# Fitting an antibody to ribonuclease P protein component 1

The site on ribonuclease P protein component 1 from Thermoprotei mixes greasy side chains with acidic and basic ones, spread over strands, loops and a helical stretch. A binder has to cover the nonpolar patches while compensating the polar groups it strips of water.

Target sequence: MKRRGSNLRYHEILGLPVRVISSIDPGIEGVEGIVVNETMKTIEIRVGEREVVTFKSGTRYRFKIPETGEVVDIDGDMLLGRPEDRVRMVLKKR

Starting antibody Fv: VH: QVQLQQPGAELVKPGASVKLSCKASGYTFKYFLINWVKQRPGQGLEWIGNIKPQNGKTHYNEKFKNKATLTVDTSSSTAYMQLSSLTSDDSAVYYCANIAGNSVYWGQGTLVTVSA VL: DIVMTQAAPSVPVTPGESVSISCRSSKSLTHPNGRTLLYWFLQRPGQSPQLLIYRGSNRASGVPDRFSGSGSGTAFTLRISRVEAEDVGVYYCLQTIQYPFTFGAGTKLELK

A model of the two together, with the target as the first chain:
């Protein structure tokens, strides 16, 4: 399935360009880099030689999809759980 | 490697101003808040304020609002804190720091001594 | 302003003992999303502060597992099991849930 803005939450986000649009943690707000790890509750972003663990809950992310050039803003609450488990979450969230 | 470089010491006279520097290297300067922290000899840590280099937005502890002015020069990856109208109460070590979740780095601090 | 209280200004310890250092806040540090915006720092004599715990309970990289953070709401604890000589220094809590950011006054860990 081709990766697009409307289905990004069904896909692995590792390696995507990402920006933290807003966060309850002022220290991570606005950081921009590449996704290097994802857990149920966290997204780790590499910013140059620096890696920052962000918590999905309370954080809004902007991803860039290289295939389409689309820019997708997603609440981290929509990304809770691992990629393989997110199908259930998306089906319930309308 | 991430570093925040600060000069070791500044000797200044009462009533003068001093501009302290914090030069960042090894990371993308614009994305991380620069926090400034005061520590008087034998005393605890006091948060002065911070600045977001990307847009220059500042937040100040009200206690320091009329004492400290925070600026950045993104072309040189350097943050500055100017302290004005210096008194002996301003004699302290001043740190700069990034505090971003797990990603935390402190400068070595600048000892400011206000002496006639 | 959120007041951060570390009630004990110093705690004497014998190497090998376990100790707890308390920090209380005047307002809840637990955001409605359940995340706690509390840091613990150690400042050893003559050094800059170093991160021990972020987000209330998460150990920073390279911090030994004998350090642990716990608590929520307004009451937080840093526990150090099997204290070693290099653990001597001043421990500070910091809240970042709202401006201005505020530190506790510090708790000095001293060898008996």

Every structure here is computed, so read each effect on binding as a prediction rather than a measurement. Binder residues are marked HC (heavy chain) or LC (light chain) and numbered sequentially along each chain; unmarked residues belong to the target. Each design modifies, and is compared with, the incumbent, the best design so far.

## The HC loops

Problem: Design 1 changes Y to W at HC position 27 and N to H at HC position 102. What happens?

Solution: Predicted binding is greatly reduced. In the starting design, HC Y27 rests against R50, and HC N102 hydrogen-bonds to the backbone of V53. The new complex cannot be placed reliably, so neither change can be singled out.

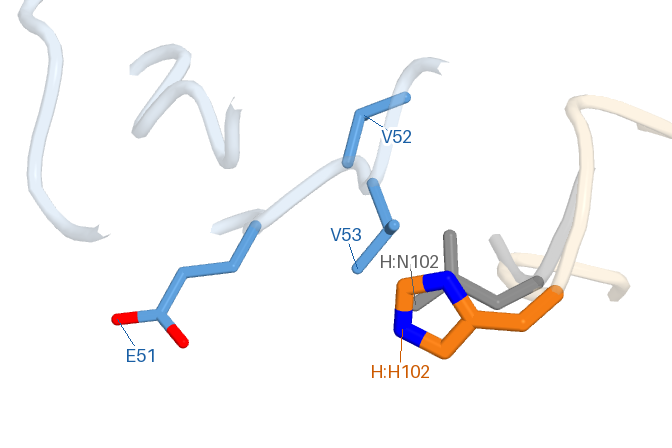
N to H at HC position 102 beside E51, V52 and V53, with the old side chain gray, the new one orange and the target blue. Dashes in these pictures mark polar contacts in a single prediction; the text counts only contacts that most of the models share.

Problem: How does design 2 fare, with L to Q at HC position 33 and Q to D at HC position 54?

Solution: The modelled interaction gets stronger, and this becomes the incumbent. HC L33 only leaned on P26, whereas glutamine hydrogen-bonds to the backbone of P26 and E29 and lies against G27. HC Q54 grazed R19; aspartate forms a salt bridge with it. Elsewhere, HC K52 pairs with the charge of E29, HC N102 adds a bond to the E51 backbone, and HC Y31 loses its bond to E32. Better polar pairing probably explains the gain.

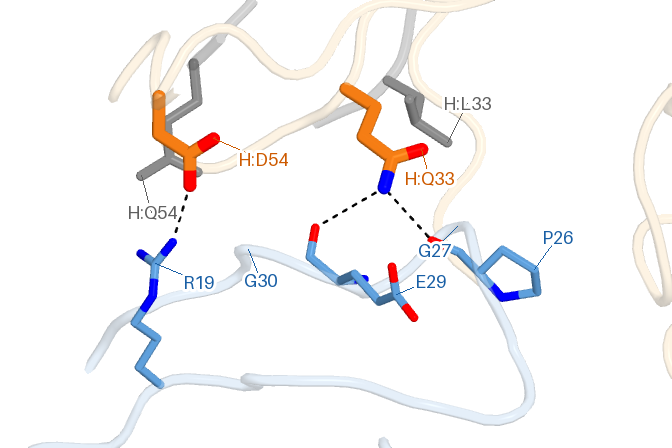
L to Q at HC position 33 and Q to D at HC position 54, with R19, P26, G27 and E29.

Problem: Design 3 changes Y to F at HC position 31 and F to Y at HC position 32. Does moving a hydroxyl matter?

Solution: The pair is predicted to be severely damaging. HC position 31 still touches E32 and V47, and HC position 32 still sits among V31, V47, R50 and V52. These unchanged contacts do not explain the drop, though a hydroxyl among valines could be costly.

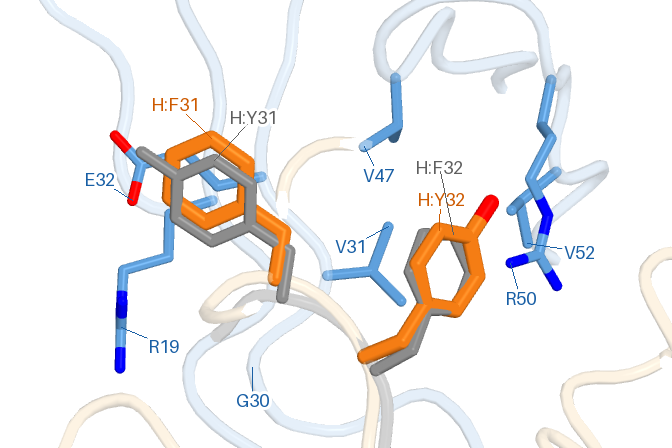
Y to F at HC position 31 and F to Y at HC position 32, near V31, E32, V47, R50 and V52.

## HC CDR3 and the LC loops

Problem: What follows in design 4 from N to L at both HC position 102 and LC position 33?

Solution: It is far inferior by the score. HC N102 bonded to the backbone of E51 and V53, and LC N33 to the side chain and backbone of S57. Leucine's side chain cannot hydrogen-bond: the first keeps no stable contact, and the second only brushes the S57 loop and D77. HC Q33 also loses its backbone bonds.

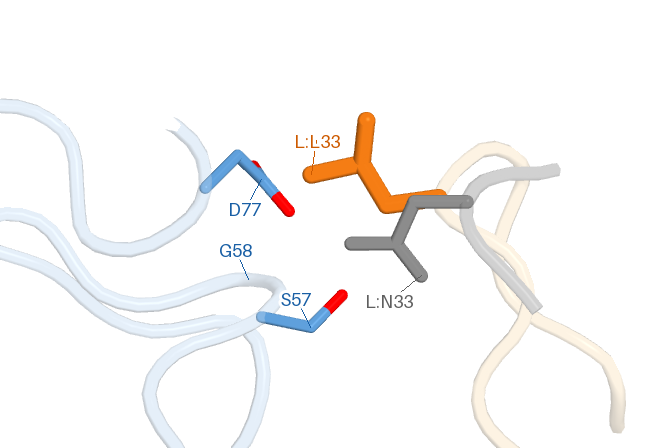
N to L at LC position 33 near S57, G58 and D77, with the old binder laid onto the new pose.

Problem: And if design 5 pairs N to L at HC position 102 with Y to S at LC position 99?

Solution: The modelled interaction gets much weaker, and no trustworthy pose emerges. Removing both the backbone-binding amide and the ring that covered P26 plausibly costs too much support.

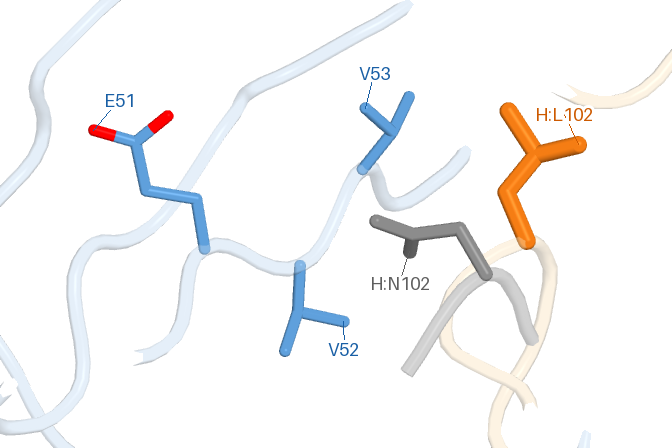
N to L at HC position 102, alongside E51, V52 and V53.

Problem: Design 6 changes Y to F at HC position 31 and R to K at LC position 35. What is the effect?

Solution: Predicted binding is improved, giving a new incumbent. HC F31 keeps E32 and V47 as neighbors, LC K35 keeps I24 and F55, and LC L37 now reaches F55. The discarded hydroxyl had no bond to the target, so it may be dispensable. Since design 3 shares the phenylalanine, suspicion there shifts toward HC Y32.

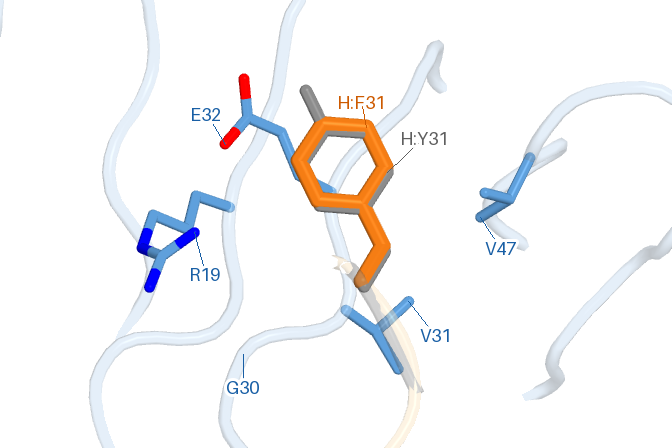
Y to F at HC position 31, with V31, E32 and V47.

Problem: What comes of design 7, with S to E at HC position 103 and Y to W at HC position 105?

Solution: Predicted binding is reduced. The serine's hydrogen bond to R50 becomes a salt bridge, and the glutamate also bonds to the E51 backbone and touches V52. Tryptophan lies against R50 as tyrosine did. The richer contacts leave the loss unexplained; burying a charge may cost more than it returns.

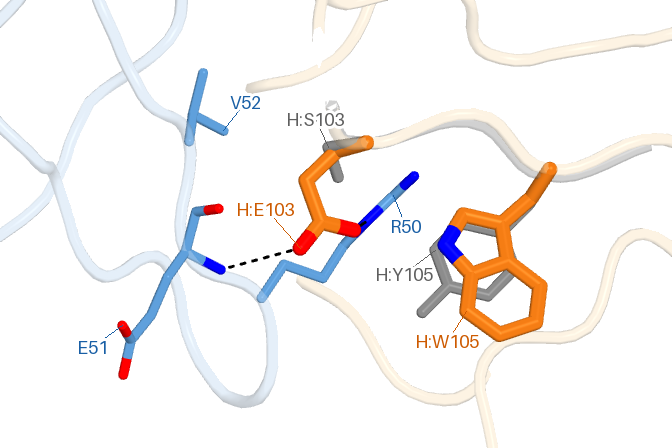
S to E at HC position 103 and Y to W at HC position 105, near R50, E51 and V52.

Problem: Design 8 changes F to R at HC position 31 and N to F at HC position 102. How does it compare?

Solution: It is predicted to be very damaging. No dependable pose shows whether arginine reaches E32. The design gives up a ring against V47 and the amide bonded to E51 and V53, and either could matter.

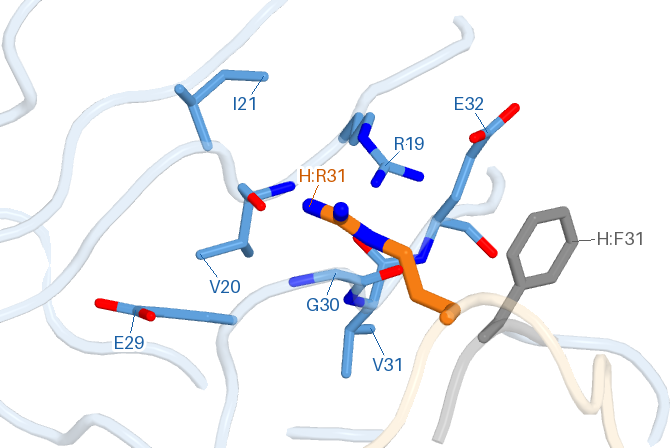
F to R at HC position 31 near R19, V31 and E32, with the variant laid onto the earlier pose.

## The rim around D25 and S57

Problem: What do L to Y at LC position 37 and Y to F at LC position 99 do in design 9?

Solution: Predicted binding falls sharply. LC L37 fitted against D25 and F55, and LC Y99 against P26. The larger ring at LC position 37 might crowd its neighbors, but the new pose is too uncertain to tell.

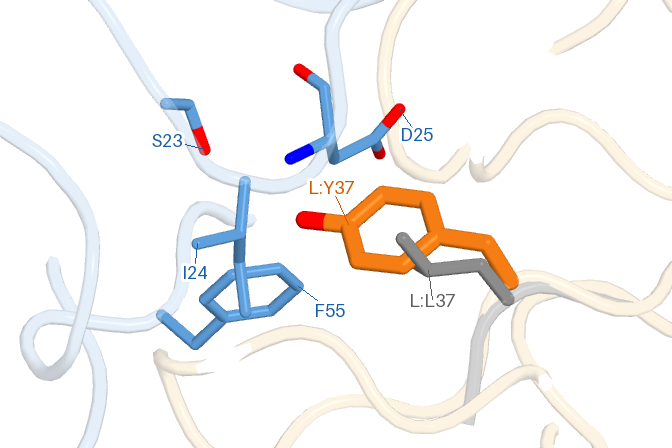
L to Y at LC position 37 near I24, D25 and F55, with the variant laid onto the earlier pose.

Problem: Design 10 changes G to R at HC position 101 and N to R at LC position 33. With what result?

Solution: The modelled interaction gets far weaker, without a credible pose. HC G101 skimmed D25 and I28, and LC N33 bonded to S57. Arginine may be too bulky at either place, despite nearby acidic residues.

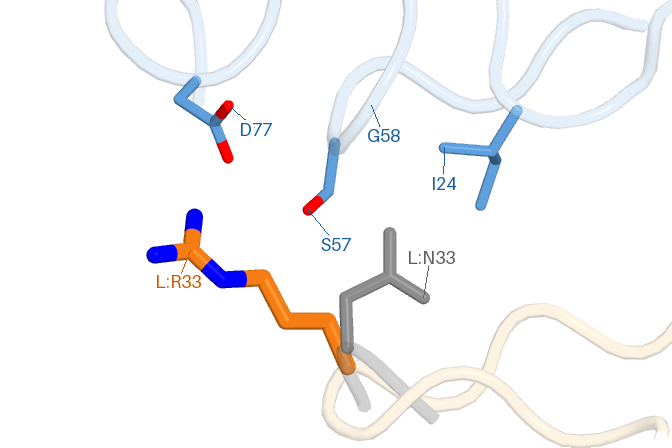
N to R at LC position 33 near S57, G58 and D77, with the variant laid onto the earlier pose.

Problem: How does design 11 respond to N to D at HC position 102 and L to I at LC position 37?

Solution: By the score it is greatly inferior. Aspartate keeps the V53 backbone bond but loses that to E51, plausibly because it lacks asparagine's hydrogen-bond donor. Isoleucine keeps D25 but loses F55. LC R55 also gives up its salt bridge with D25, which gains a hydrogen bond from LC T96.

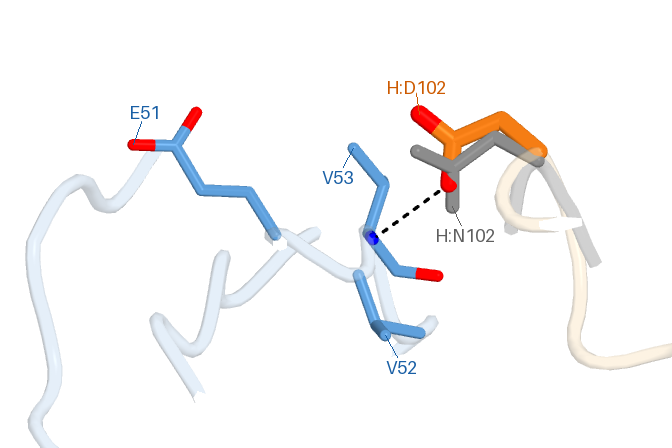
N to D at HC position 102, beside E51, V52 and V53.

## HC CDR1, HC CDR3 and their LC neighbors

Problem: Design 12 changes F to Y at HC position 31 and Q to L at HC position 33. What do these starting residues do now?

Solution: Their return is predicted to be damaging. Tyrosine regains a bond to E32, but leucine trades the backbone bonds to P26 and E29 for simple contact with P26. The salt bridge from HC K52 to E29 also disappears. This suggests the network around the glutamine is worth more than the hydroxyl's bond.

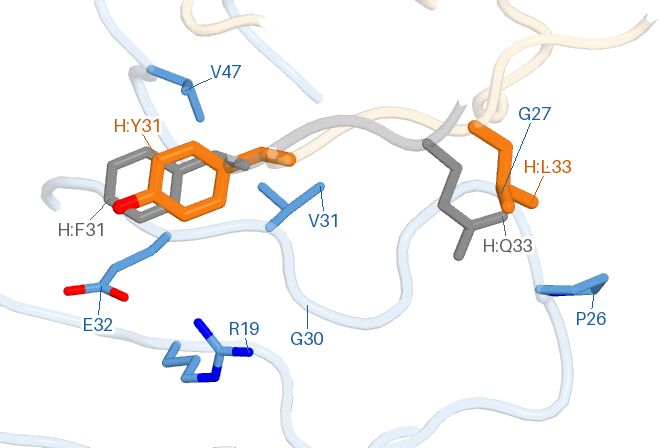
F to Y at HC position 31 and Q to L at HC position 33, with P26, G27, V31 and E32.

Problem: Where does design 13 land, with N to L at HC position 102 and H to Y at LC position 31?

Solution: Predicted binding is heavily reduced. Tyrosine touches I24 just as histidine did, while leucine scarcely reaches V53. As in design 4, HC Q33 loses its backbone bonds too, hinting that HC N102 helps seat the wider interface.

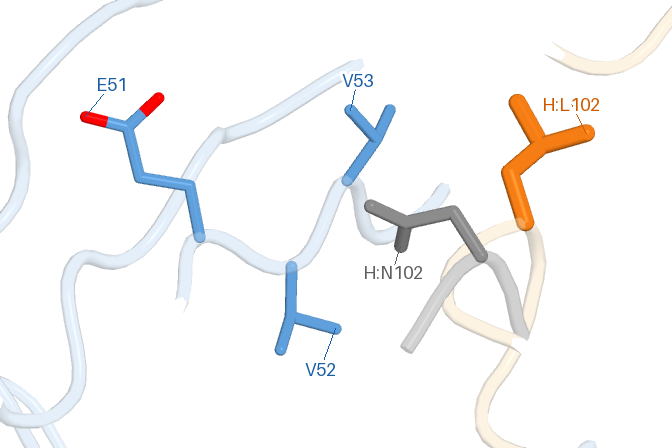
N to L at HC position 102, next to E51, V52 and V53.

Problem: What about design 14, with F to Y at HC position 31 and N to D at LC position 33?

Solution: The modelled interaction gets weaker. Tyrosine adds no contact. Aspartate still bonds to the S57 side chain but no longer to its backbone, and LC L37 slips off F55. The amide seems the better partner for S57, though its effect is not isolated.

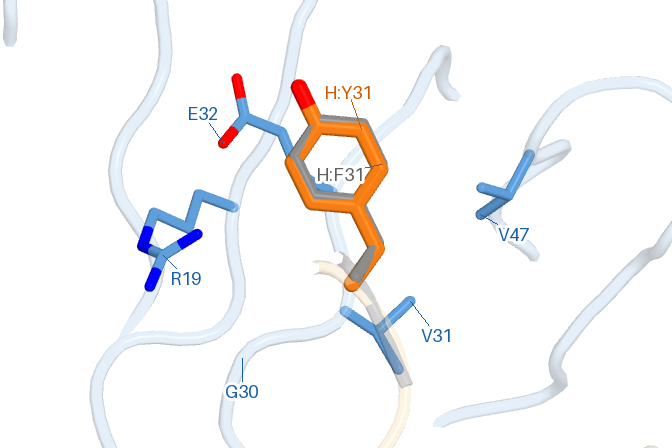
F to Y at HC position 31, near V31, E32 and V47.

Problem: Design 15 changes N to E at HC position 102 and F to W at LC position 101. What is predicted?

Solution: Predicted binding drops steeply, and the pose is unresolved. Glutamate is longer than the asparagine bonded to E51 and V53 and lacks its donor, while tryptophan may overfill the space LC F101 occupied against P26.

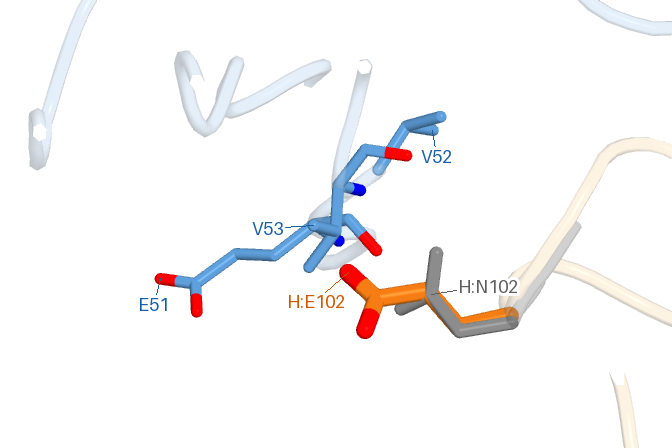
N to E at HC position 102 near E51, V52 and V53, with the variant laid onto the earlier pose.

## The surroundings of R50

Problem: How does design 16 do with S to E at HC position 103 and Y to I at LC position 99?

Solution: It is much inferior by the score. Glutamate again turns the hydrogen bond with R50 into a salt bridge, but isoleucine fails to hold P26 as tyrosine did. LC L37 loses F55, and LC K35 comes close to K41, a likely repulsion.

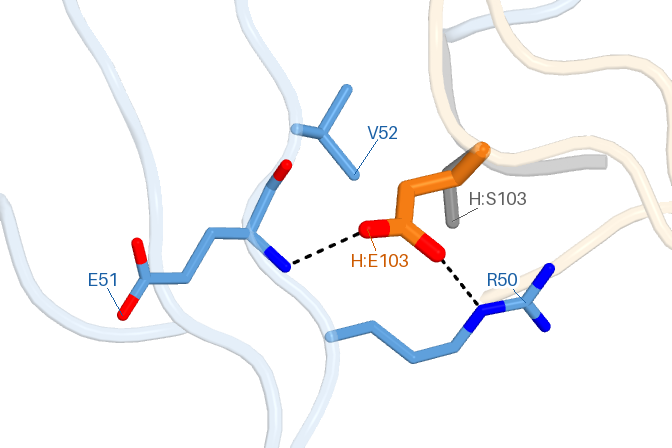
S to E at HC position 103, with R50, E51 and V52.

Problem: Design 17 changes Y to E at HC position 27 and T to I at HC position 28. What is the outcome?

Solution: The pair is predicted to be advantageous and is kept. HC Y27 lay against R50, whereas glutamate only skirts V47, G48 and E49. Threonine had no lasting contact, but isoleucine nestles against V47 and R50. HC Q3 gains a bond to R50 as HC S103 loses one. The new nonpolar contact is a plausible source of the gain, though the changes are not tested separately.

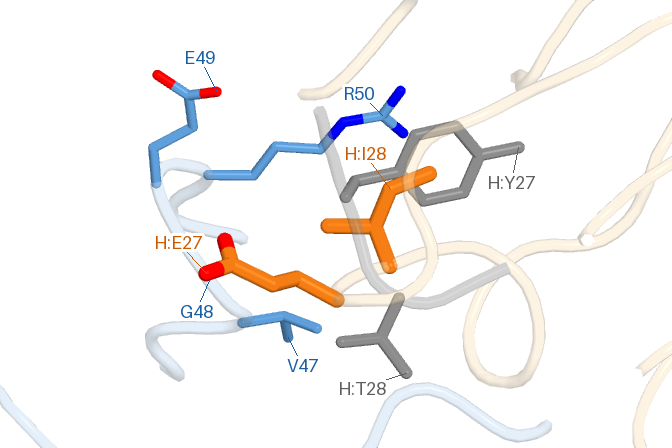
Y to E at HC position 27 and T to I at HC position 28, near V47, G48, E49 and R50.

## The whole interface

Design 17 is the best overall, with a confidently modelled interface and predicted binding far above the start. It combines the changes of designs 2, 6 and 17.

Final sequence: VH: QVQLQQPGAELVKPGASVKLSCKASGEIFKFFQINWVKQRPGQGLEWIGNIKPDNGKTHYNEKFKNKATLTVDTSSSTAYMQLSSLTSDDSAVYYCANIAGNSVYWGQGTLVTVSA VL: DIVMTQAAPSVPVTPGESVSISCRSSKSLTHPNGKTLLYWFLQRPGQSPQLLIYRGSNRASGVPDRFSGSGSGTAFTLRISRVEAEDVGVYYCLQTIQYPFTFGAGTKLELK

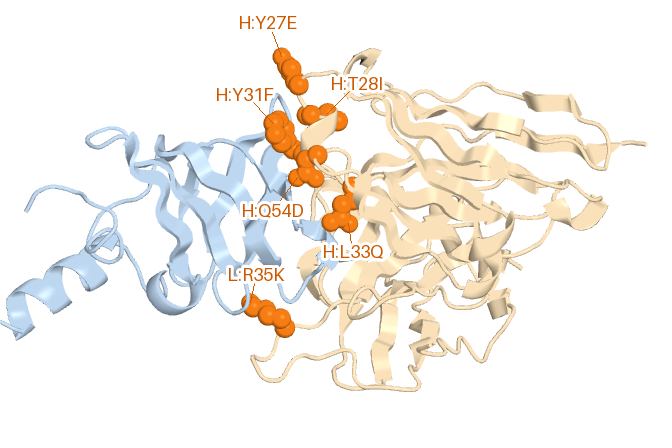
The final complex, with the target pale blue, the binder pale orange and the changed side chains as orange spheres.

The predictions favor amides where the target offers backbone: HC N102 at E51 and V53, HC Q33 at P26 and E29, and LC N33 at S57. Every design replacing HC N102 fares much worse, although each carries a second change.

They also favor nonpolar HC I28, HC F31 and HC F32 around V47, LC L37 against F55, and aromatic LC Y99 and LC F101 over P26. Opposite charges pair HC D54 with R19, HC K52 with E29, and LC R55 with D25, while R50 is served by neutral hydrogen-bond partners and packing.

On this evidence, avoid replacing those amides with greasy or charged groups, adding a hydroxyl at HC position 32, or enlarging LC positions 37 and 101. Nor does a salt bridge guarantee a predicted gain: both designs with HC E103 make one and still fall behind.